Mutating an antibody Fv against a GIY-YIG domain-containing protein

The target was a GIY-YIG domain-containing protein from Pseudomonadota.

Target sequence: MAWFVYLIECTDGSVYTGVAVDVERRYAEHAAGKGARYTRAHPPARLLARFPHPDRSSALKAEHAIKRLSASEKRALARQP

Starting antibody Fv: VH: QVQLVQSGAEVKKPGSSVKVSCKASGGFFLFLYISWVRQAPGQGLEWMGWIETLSDFSNYAQKFQGRVIITADESSNTAYMELNSLKSEDTAVYYCAKQAWTRDKGTVYIPTGALYIWGQGTMVTVSS VL: DIVLTQTPLSLPVSLGDQASISCRSSQSLLDDDDDSYLHWYLQKPGQSPKLLIYKASNRFSGVPDRFSGSGSGTDFTLKISRVEAEDLGVYFCSQATSYFTYTFGAGTKLELK

The two are predicted to dock like this:
């Protein structure tokens, strides 16, 4: 079962980083205001990207590394061909 | 565009190890999936494994589990493939290749497993 | 493991012919969105493989429109509408449905009669 690190663009231009198995369901929770504290204060605009990992541990390591990036760097990561 | 340049050809004896390098340049080397694929003379392509270079997480084909080590050095933008306990049947050209992302439902990118940038290949010959 | 079976293994052609290459999967390659994670590569003599088609039917950047891919699930086809000399070589299909383990077909050699 794949785990994903995902990126959400918020309406204020910030970029939220999270981890989930079912990214579409998790995004819908964020969009409905039932997600994280951050995305309740910073409404989501769209899902930018998701990056698969074979387990939760590897996804959390990648999430930790991605969270150190600026919003601009996260957008660049999401645009990689 | 990211470009992948591999280290030069090697001649090895059975039982030894080889470490092939794959340097990424000309692009954004922050979060890359790099696969290693080999091709024995006159044969098809055989996937060996991949690495995700930001977290250093690697995954290997079952056939190579225990013999292959794939690593990356973010400071030099270089991935490495080390194959241990070499046998004559390991004689092959070894390629590194970058996986393509594609949009899923418009705005979401997921890895497709498509290998769209390939290194030039490294011939490894194992003979006594 | 997912096995990809290519037919034919050798395809002799004349320049200007239409060519058709089959790739069949032992398991469905569909994801939840009906995308098939089946890709096509061309390897010309002495060169690295090059991506032609990704996700069954999408031409990669710079690939001529005489190449087209079709199929879904288990049965896939690569077509070349009019073969040119630069199209000669070995064609491989590949799958990446699990994201983490990949397999290749054995290849189809497109060669002059």
């Amino acid at each position: 079962m794949a785990w994903f690190v995902y990126l959400i663009e918020c309406t204020d231009g910030s970029v939220y980083t999270g981890v989930a198995v079912d990214v579409e369901r998790r995004y819908a929770e964020h969009a409905a205001g039932k997600g994280a504290r951050y995305t309740r204060a910073h409404p989501p605009a769209r899902l930018l990207a998701r990056f698969p990992h074979p387990d939760r541990s590897s996804a959390l390591k990648a999430e930790h590394a991605i969270k150190r990036l600026s919003a601009s760097e996260k957008r660049a990561l999401a645009r990689q061909p | 565009q990211v470009q992948l340049v591999q280290s030069g050809a090697e001649v090895k004896k059975p039982g030894s190890s080889v470490k092939v390098s794959c340097k990424a340049s000309g692009g954004f080397f922050l979060f890359l999936y790099i696969s290693w694929v080999r091709q024995a003379p006159g044969q098809g392509l055989e996937w060996m494994g991949w690495i995700e270079t930001l977290s250093d997480f690697s995954n290997y084909a079952q056939k190579f589990q225990g013999r292959v080590i794939i690593t990356a050095d973010e400071s030099s933008n270089t991935a490495y493939m080390e194959l241990n306990s070499l046998k004559s049947e390991d004689t092959a050209v070894y390629y590194c290749a970058k996986q393509a992302w594609t949009r899923d439902k418009g705005t979401v990118y997921i890895p497709t497993g498509a290998l769209y940038i390939w290194g030039q290949g490294t011939m490894v010959t194992v003979s006594s | 493991d997912i096995v990809l079976t290519q037919t034919p293994l050798s395809l002799p052609v004349s320049l200007g012919d239409q060519a058709s290459i089959s790739c069949r999967s032992s398991q469905s390659l569909l994801d939840d969105d009906d995308d098939s994670y089946l890709h096509w590569y061309l390897q010309k003599p002495g060169q690295s493989p090059k991506l032609l088609i990704y996700k069954a039917s999408n031409r990669f950047s710079g690939v001529p429109d005489r190449f087209s891919g079709s199929g879904s699930g288990t049965d896939f086809t690569l077509k070349i509408s009019r073969v040119e000399a630069e199209d000669l070589g070995v064609y491989f299909c590949s799958q990446a449905t699990s994201y983490f383990t990949y397999t290749f077909g054995a290849g189809t050699k497109l060669e002059l009669k």

All structures and binding outcomes described here were predicted by a model, and none was measured.

The first candidate combined H:S55E and H:P111I, and it was inferior to the starting design by the score. (H: and L: mark the antibody's heavy and light chains, target residues have no prefix, and each chain is numbered sequentially.) H:S55 in CDR-H2 had rested against K61 and A62, while H:P111 in CDR-H3 lay on P52. With both replaced, the model could not place the antibody reliably. A longer, charged side chain or the loss of proline's rigidity could have been responsible.

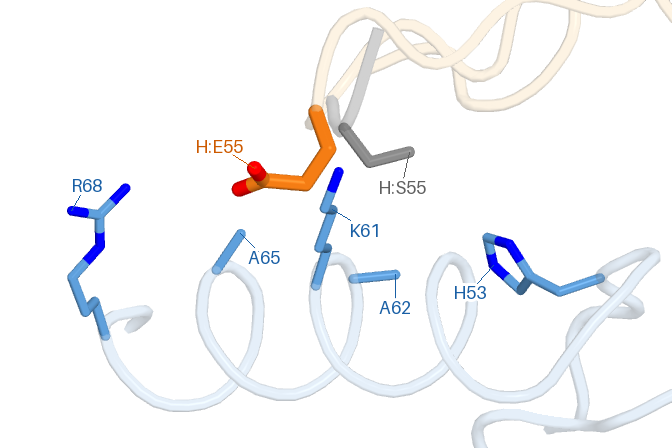
H:S55E near K61, A62 and A65, with the old side chain in gray, the new one in orange and target residues in blue. These views use one predicted model apiece and draw its polar contacts as dashes; the description keeps to bonds found in a majority of the models.

Pairing H:F31Y with L:Y99L left the score about level with the starting design, which was retained. In CDR-H1, H:F31 had only grazed Q80, whereas tyrosine reached F51, H53, A62 and L77, with a hydrogen bond to H53 and a backbone hydrogen bond to Q80. In CDR-L3, leucine kept the contact with P52 but gave up F4, and the salt bridge between H:K105 and E24 also disappeared. The gains and losses may have cancelled.

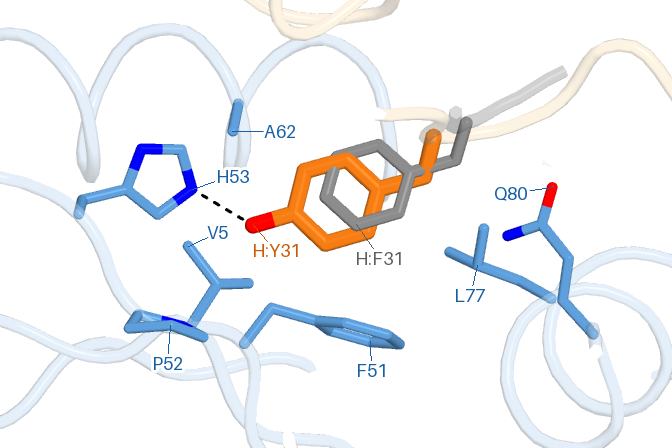
H:F31Y with target residues including F51, H53, A62, L77 and Q80.

A candidate carrying H:L32Y and H:Y116D was superior by the score and became the best design so far. H:L32 in CDR-H1 had brushed Q80 and H:Y116 in CDR-H3 had leaned on P81, yet neither replacement made a lasting contact. Elsewhere, H:D104 was no longer close to E24. Separating those two negative charges may have helped, but neither mutation could be credited individually.

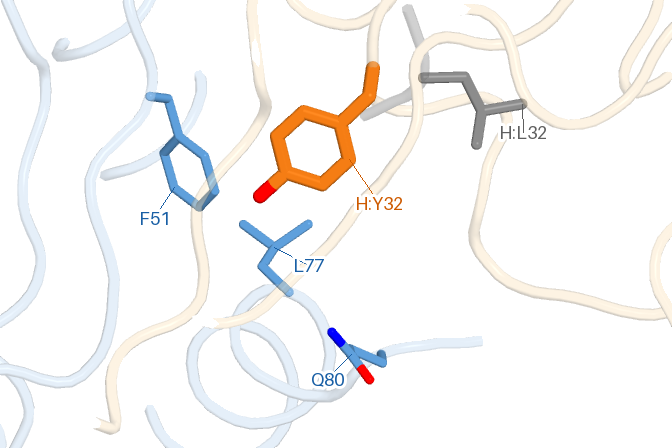
H:L32Y alongside F51, L77 and Q80.

Adding H:F28L and H:L54N gave a candidate that was inferior by the score. H:F28 in CDR-H1 had touched A76, and H:L54 in CDR-H2 had covered A65 and I66 on a target helix. No dependable binding pose emerged afterward. Polar asparagine seemed a poor match for that nonpolar patch, although losing the phenylalanine ring could also have mattered.

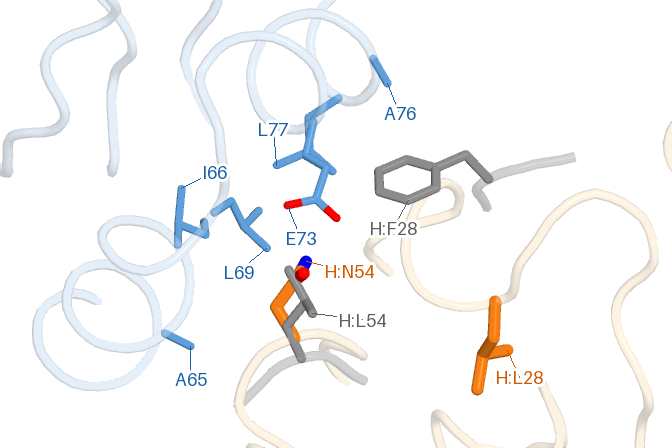
H:L54N and H:F28L with A65, I66, L69, E73, A76 and L77.

The single mutation H:W101I also proved inferior by the score. This CDR-H3 tryptophan had lain against L77 and Q80, and with isoleucine the antibody's placement became uncertain. Isoleucine is hydrophobic too, so the result suggested a need for the size or flat shape of the indole ring.

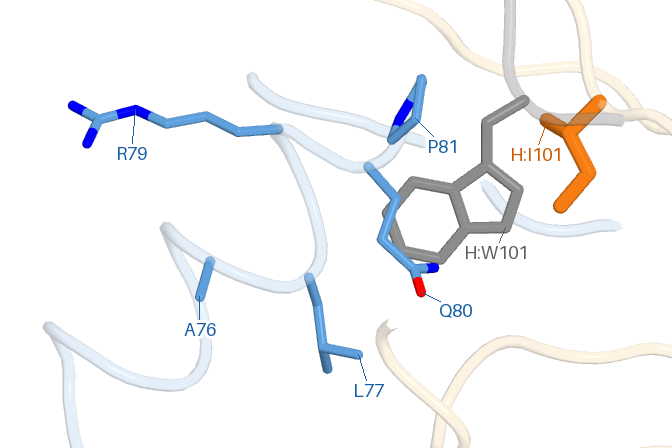
H:W101I beside A76, L77, R79, Q80 and P81.

Next came H:Y109E in CDR-H3, which was superior by the score and was carried forward with H:L32Y and H:Y116D. The tyrosine had rested on R50, while the glutamate had no consistent partner. H:I110 picked up P52, and H:F28 let go of A76. A negative charge might suit the neighborhood of an arginine, but no salt bridge appeared, and the contacts did not clearly explain the improvement.

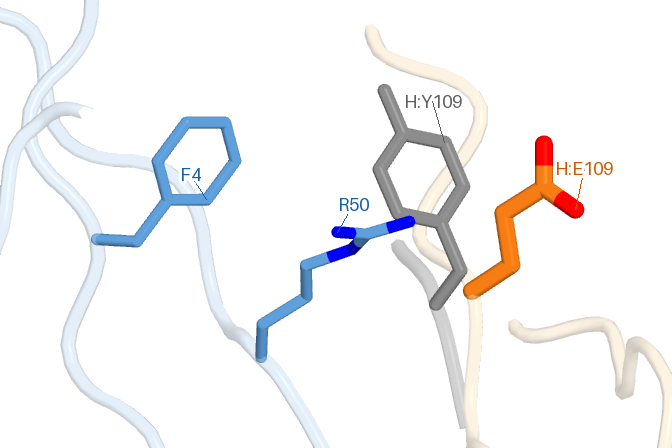
H:Y109E with F4 and R50.

With H:W101L, the candidate was far inferior by the score to the best design so far. The tryptophan had by now been touching F51 as well as L77 and Q80, and leucine left the model without a trustworthy pose. Like isoleucine, it was probably too small to span those residues.

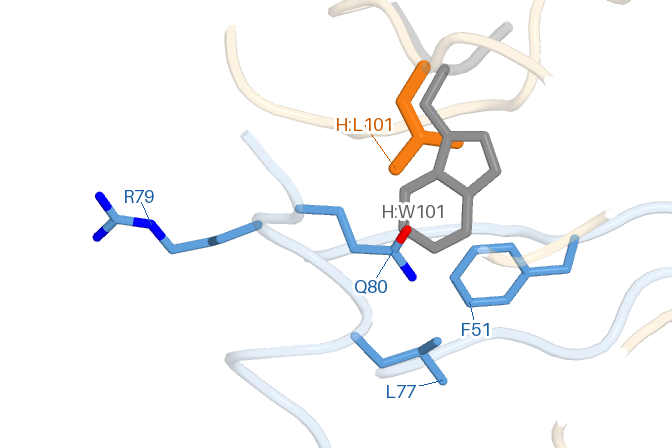
H:W101L near F51, L77, R79 and Q80.

In the light chain, L:F100L was inferior by the score. The CDR-L3 phenylalanine had reached A2, P52, H53 and P54, and leucine retained only P54. Aromatic rings often sit well against proline and histidine, which may be why an aliphatic substitute fell short.

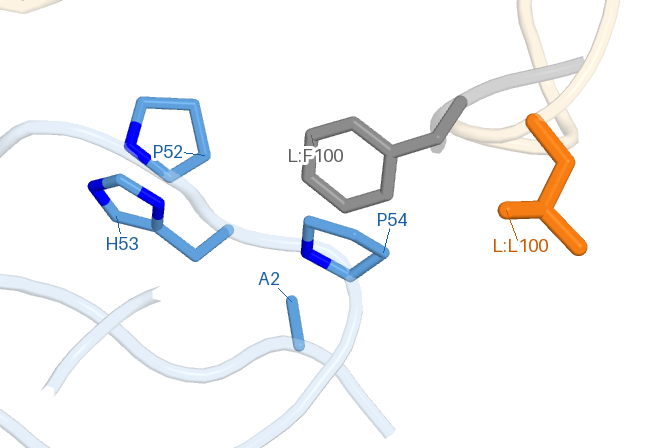
L:F100L with A2, P52, H53 and P54.

Together, H:Y32F and L:F100G produced an inferior candidate by the score. Although H:Y32 had lacked a partner when introduced, in the best design so far it lay against F51 and H53 and hydrogen-bonded to H53. Phenylalanine kept none of this, and glycine lost all the contacts of L:F100. The antibody shifted, bringing H:F28 onto E73 and H:F31 onto L69 while H:T107 left L47 and A49. Either the missing hydroxyl or the missing light-chain ring could have done the damage.

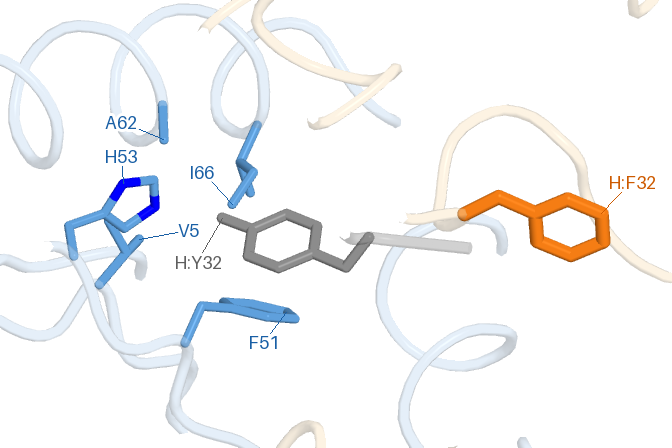
H:Y32F among V5, F51, H53, A62 and I66.

The combination of H:L30F and H:G106L was likewise inferior by the score. H:L30 in CDR-H1 had only skimmed A76 and R79, and phenylalanine found no stable contact. H:G106 in CDR-H3 had lightly touched R46, L47 and L48, whereas leucine met E24. In the altered pose, H:D104 gained a salt bridge with R50, but H:Y33 lost its hydrogen bond to the P52 backbone. Glycine permits loop shapes that leucine disfavors, which offered one possible explanation.

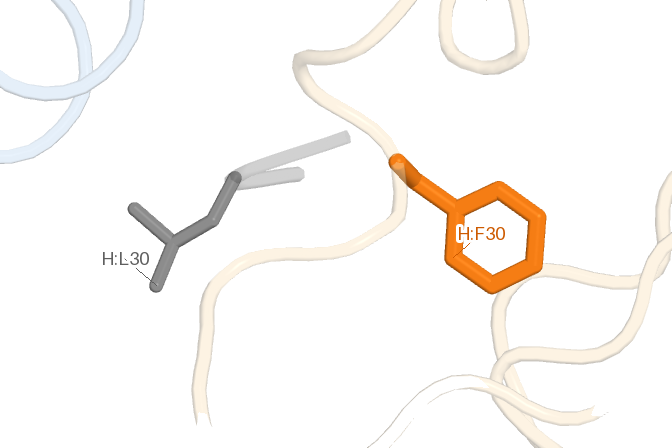
H:L30F, with the old binder laid onto the new pose and no target residue near enough to draw.

Tried alone, H:F31Y was neither superior nor inferior by the score, and it was not kept. The phenylalanine had no persistent contact, while tyrosine nestled against F51, H53, A62, I66 and L77 and hydrogen-bonded to H53. H:F28, H:W101 and H:R103 gained contacts too. Touching more of the target did not translate into better predicted binding.

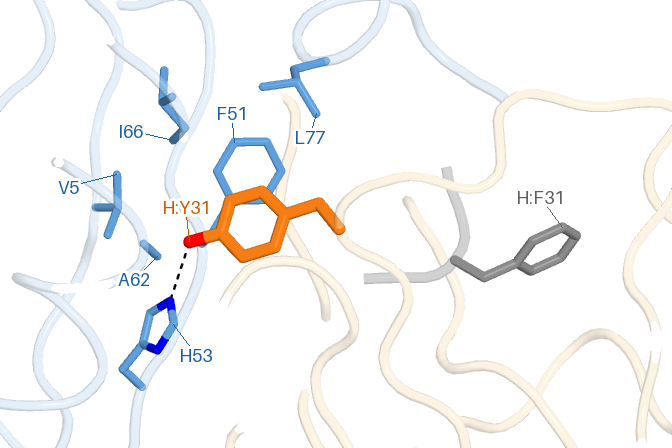
H:F31Y near F51, H53, A62, I66 and L77, with the old binder overlaid on the new pose.

A candidate with H:Y32T and H:R103G came out far inferior by the score. It removed the ring that sat on F51 and H53, together with a CDR-H3 arginine that hydrogen-bonded to the A78 backbone, and the model could not settle on a complex. Threonine was probably too short to stand in for tyrosine, and glycine may have loosened the loop.

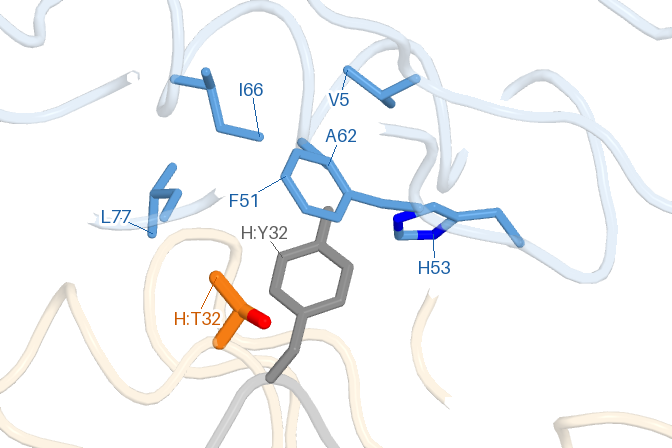
H:Y32T with target residues including F51, H53, I66 and L77.

H:Y32K paired with H:V108S was also far inferior by the score. Besides the tyrosine, this replaced a CDR-H3 valine that touched A49 and A78 and shared a backbone hydrogen bond with L48 in a target strand. Again the predicted pose was unreliable. Lysine would bring charge to a largely nonpolar site, and serine favors an extended backbone less than valine does, but these possible costs could not be separated.

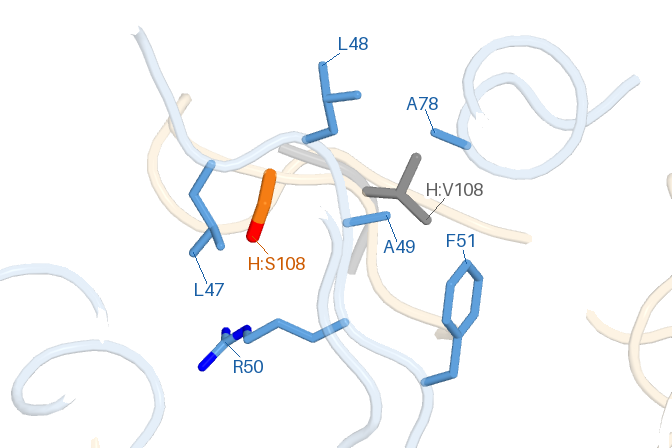
H:V108S beside the target stretch from L47 to F51, and A78.

The mutation H:L54I was far superior by the score and joined the best design so far. Leucine had been touching only I66, whereas isoleucine covered A65, I66 and L69. The antibody moved, placing H:F28 against E73 and H:F31 against L69 and E73. It gave up the hydrogen bond from H:Y33 to P52, along with the contacts of H:W50 with P54 and H:S55 with K61. Isoleucine branches closer to the backbone than leucine, and that shape may have fitted this hydrophobic helix face well enough to favor a new seating.

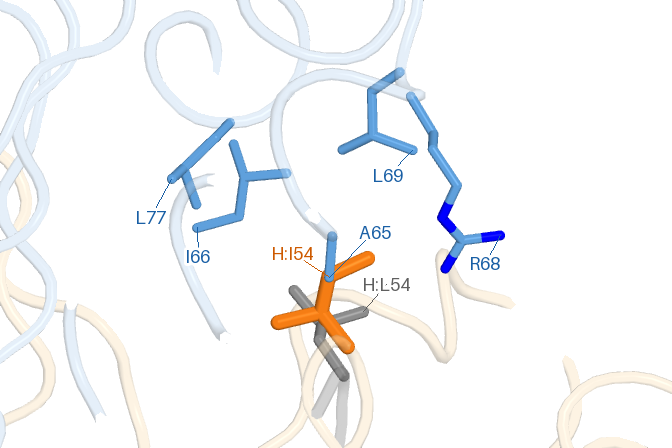
H:L54I with A65, I66, R68, L69 and L77.

On that background, H:F31Y plus H:F57Y was far inferior by the score. H:F31 had been lying against F51, L69, E73 and L77. Tyrosine kept F51 and L77 but traded the others for H53, A62 and I66, again hydrogen-bonding to H53. In CDR-H2, H:Y57 held P54 and S58 but lost H53. The pose changed and H:I54 came off L69, apparently undoing part of the new arrangement.

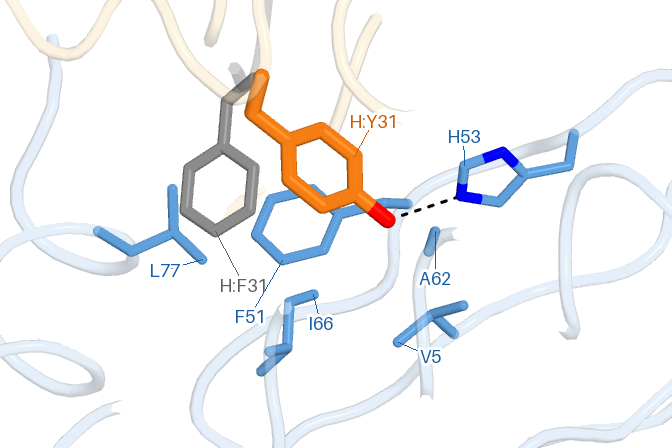
H:F31Y among F51, H53, A62, I66 and L77, with the old binder superimposed on the new pose.

H:W101L was then tried in the presence of H:I54, and by the score it was far inferior. Leucine touched Q80 and P81 at the end of the target sequence instead of F51 and L77. Nearby H:T107 and H:V108 gained strand contacts, but both H:F28 and H:F31 lost E73. The result supported the idea that this position needed tryptophan's reach.

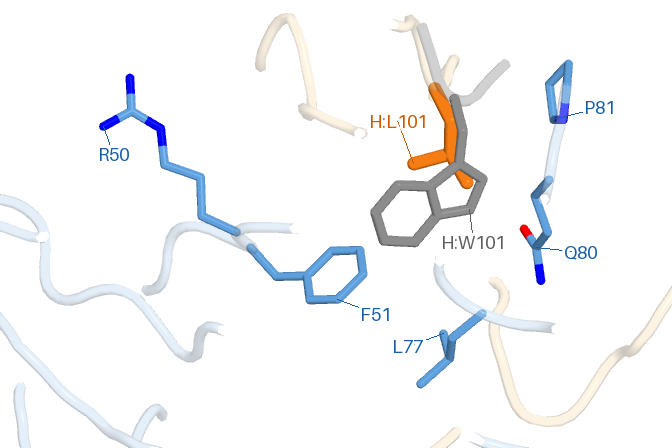
H:W101L alongside R50, F51, L77, Q80 and P81.

By itself on the H:I54 background, H:F31Y was far inferior by the score. The tyrosine again hydrogen-bonded to H53 and abandoned L69 and E73, and as the antibody shifted, H:I54 lost L69 and H:F57 lost H53. The hydroxyl seemed to draw the ring toward H53 in every setting. That had cost little when the phenylalanine was nearly idle, but here it appeared to break up useful packing.

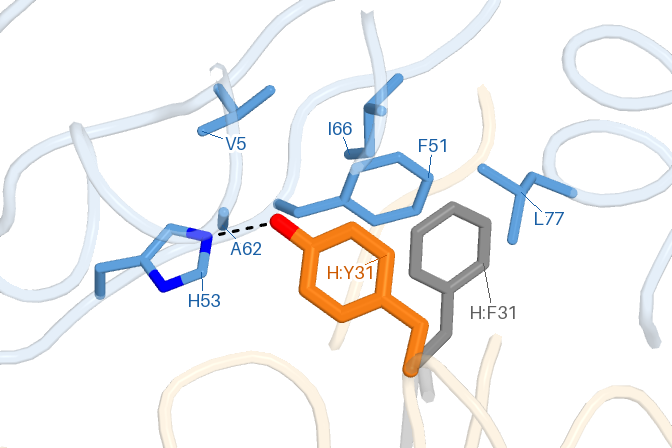
H:F31Y with F51, H53, I66 and L77, showing the old binder laid over the new pose.

H:F57Y alone was inferior by the score. Tyrosine touched H53, P54 and S58 just as phenylalanine had, so the contacts did not account for the difference. Partly burying a hydroxyl without a hydrogen-bond partner was one possible cost.

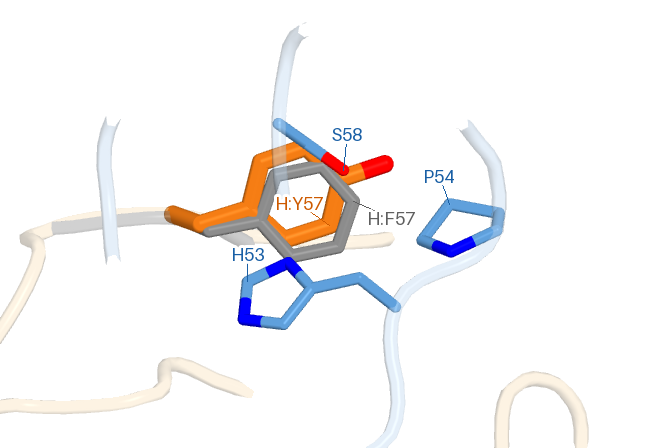
H:F57Y beside H53, P54 and S58.

The best design overall carried H:L32Y, H:L54I, H:Y109E and H:Y116D, with the light chain unchanged. It was far superior to the starting design by the score, and its interface was predicted with confidence.

Final sequence: VH: QVQLVQSGAEVKKPGSSVKVSCKASGGFFLFYYISWVRQAPGQGLEWMGWIETISDFSNYAQKFQGRVIITADESSNTAYMELNSLKSEDTAVYYCAKQAWTRDKGTVEIPTGALDIWGQGTMVTVSS VL: DIVLTQTPLSLPVSLGDQASISCRSSQSLLDDDDDSYLHWYLQKPGQSPKLLIYKASNRFSGVPDRFSGSGSGTDFTLKISRVEAEDLGVYFCSQATSYFTYTFGAGTKLELK

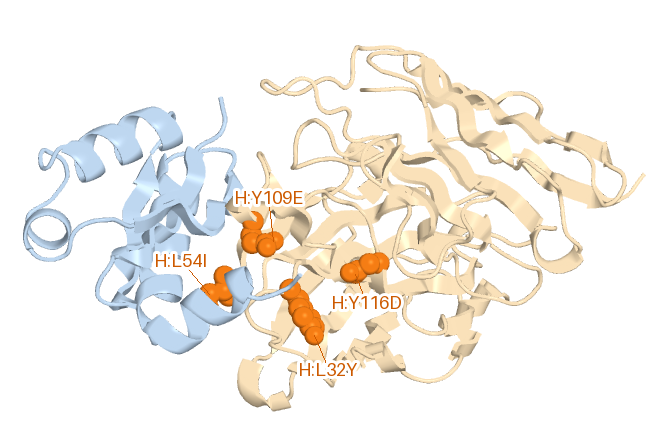
The whole final complex, with the target in pale blue, the binder in pale orange and side chains that differ from the start as orange spheres.

The predictions favored hydrophobic coverage of F51 and the helical surface around I66, L69 and L77. That meant isoleucine at H:54, phenylalanines at H:28 and H:31, and tryptophan at H:101. Around P52, H53 and P54, they favored phenylalanine rings at H:57 and L:100, accompanied by L:Y99, H:P111 and a hydrogen bond from H:E52 to H53.

Along the target strand, the preferred model paired the backbone of H:E109 with L48 and R50, flanked by the nonpolar side chains of H:V108 and H:I110. H:K105 formed a salt bridge with E24, and H:R103 hydrogen-bonded to the A78 backbone. Every candidate that replaced H:Y32 fared worse, though each carried a second mutation and this tyrosine was not among the final contacts.

The predictions argued against smaller aliphatic side chains at H:101 and L:100, and against adding a hydroxyl at H:31 or H:57 once H:I54 was in place. For this target, they favored well-fitted nonpolar side chains over an extra hydrogen bond that disturbed the fit.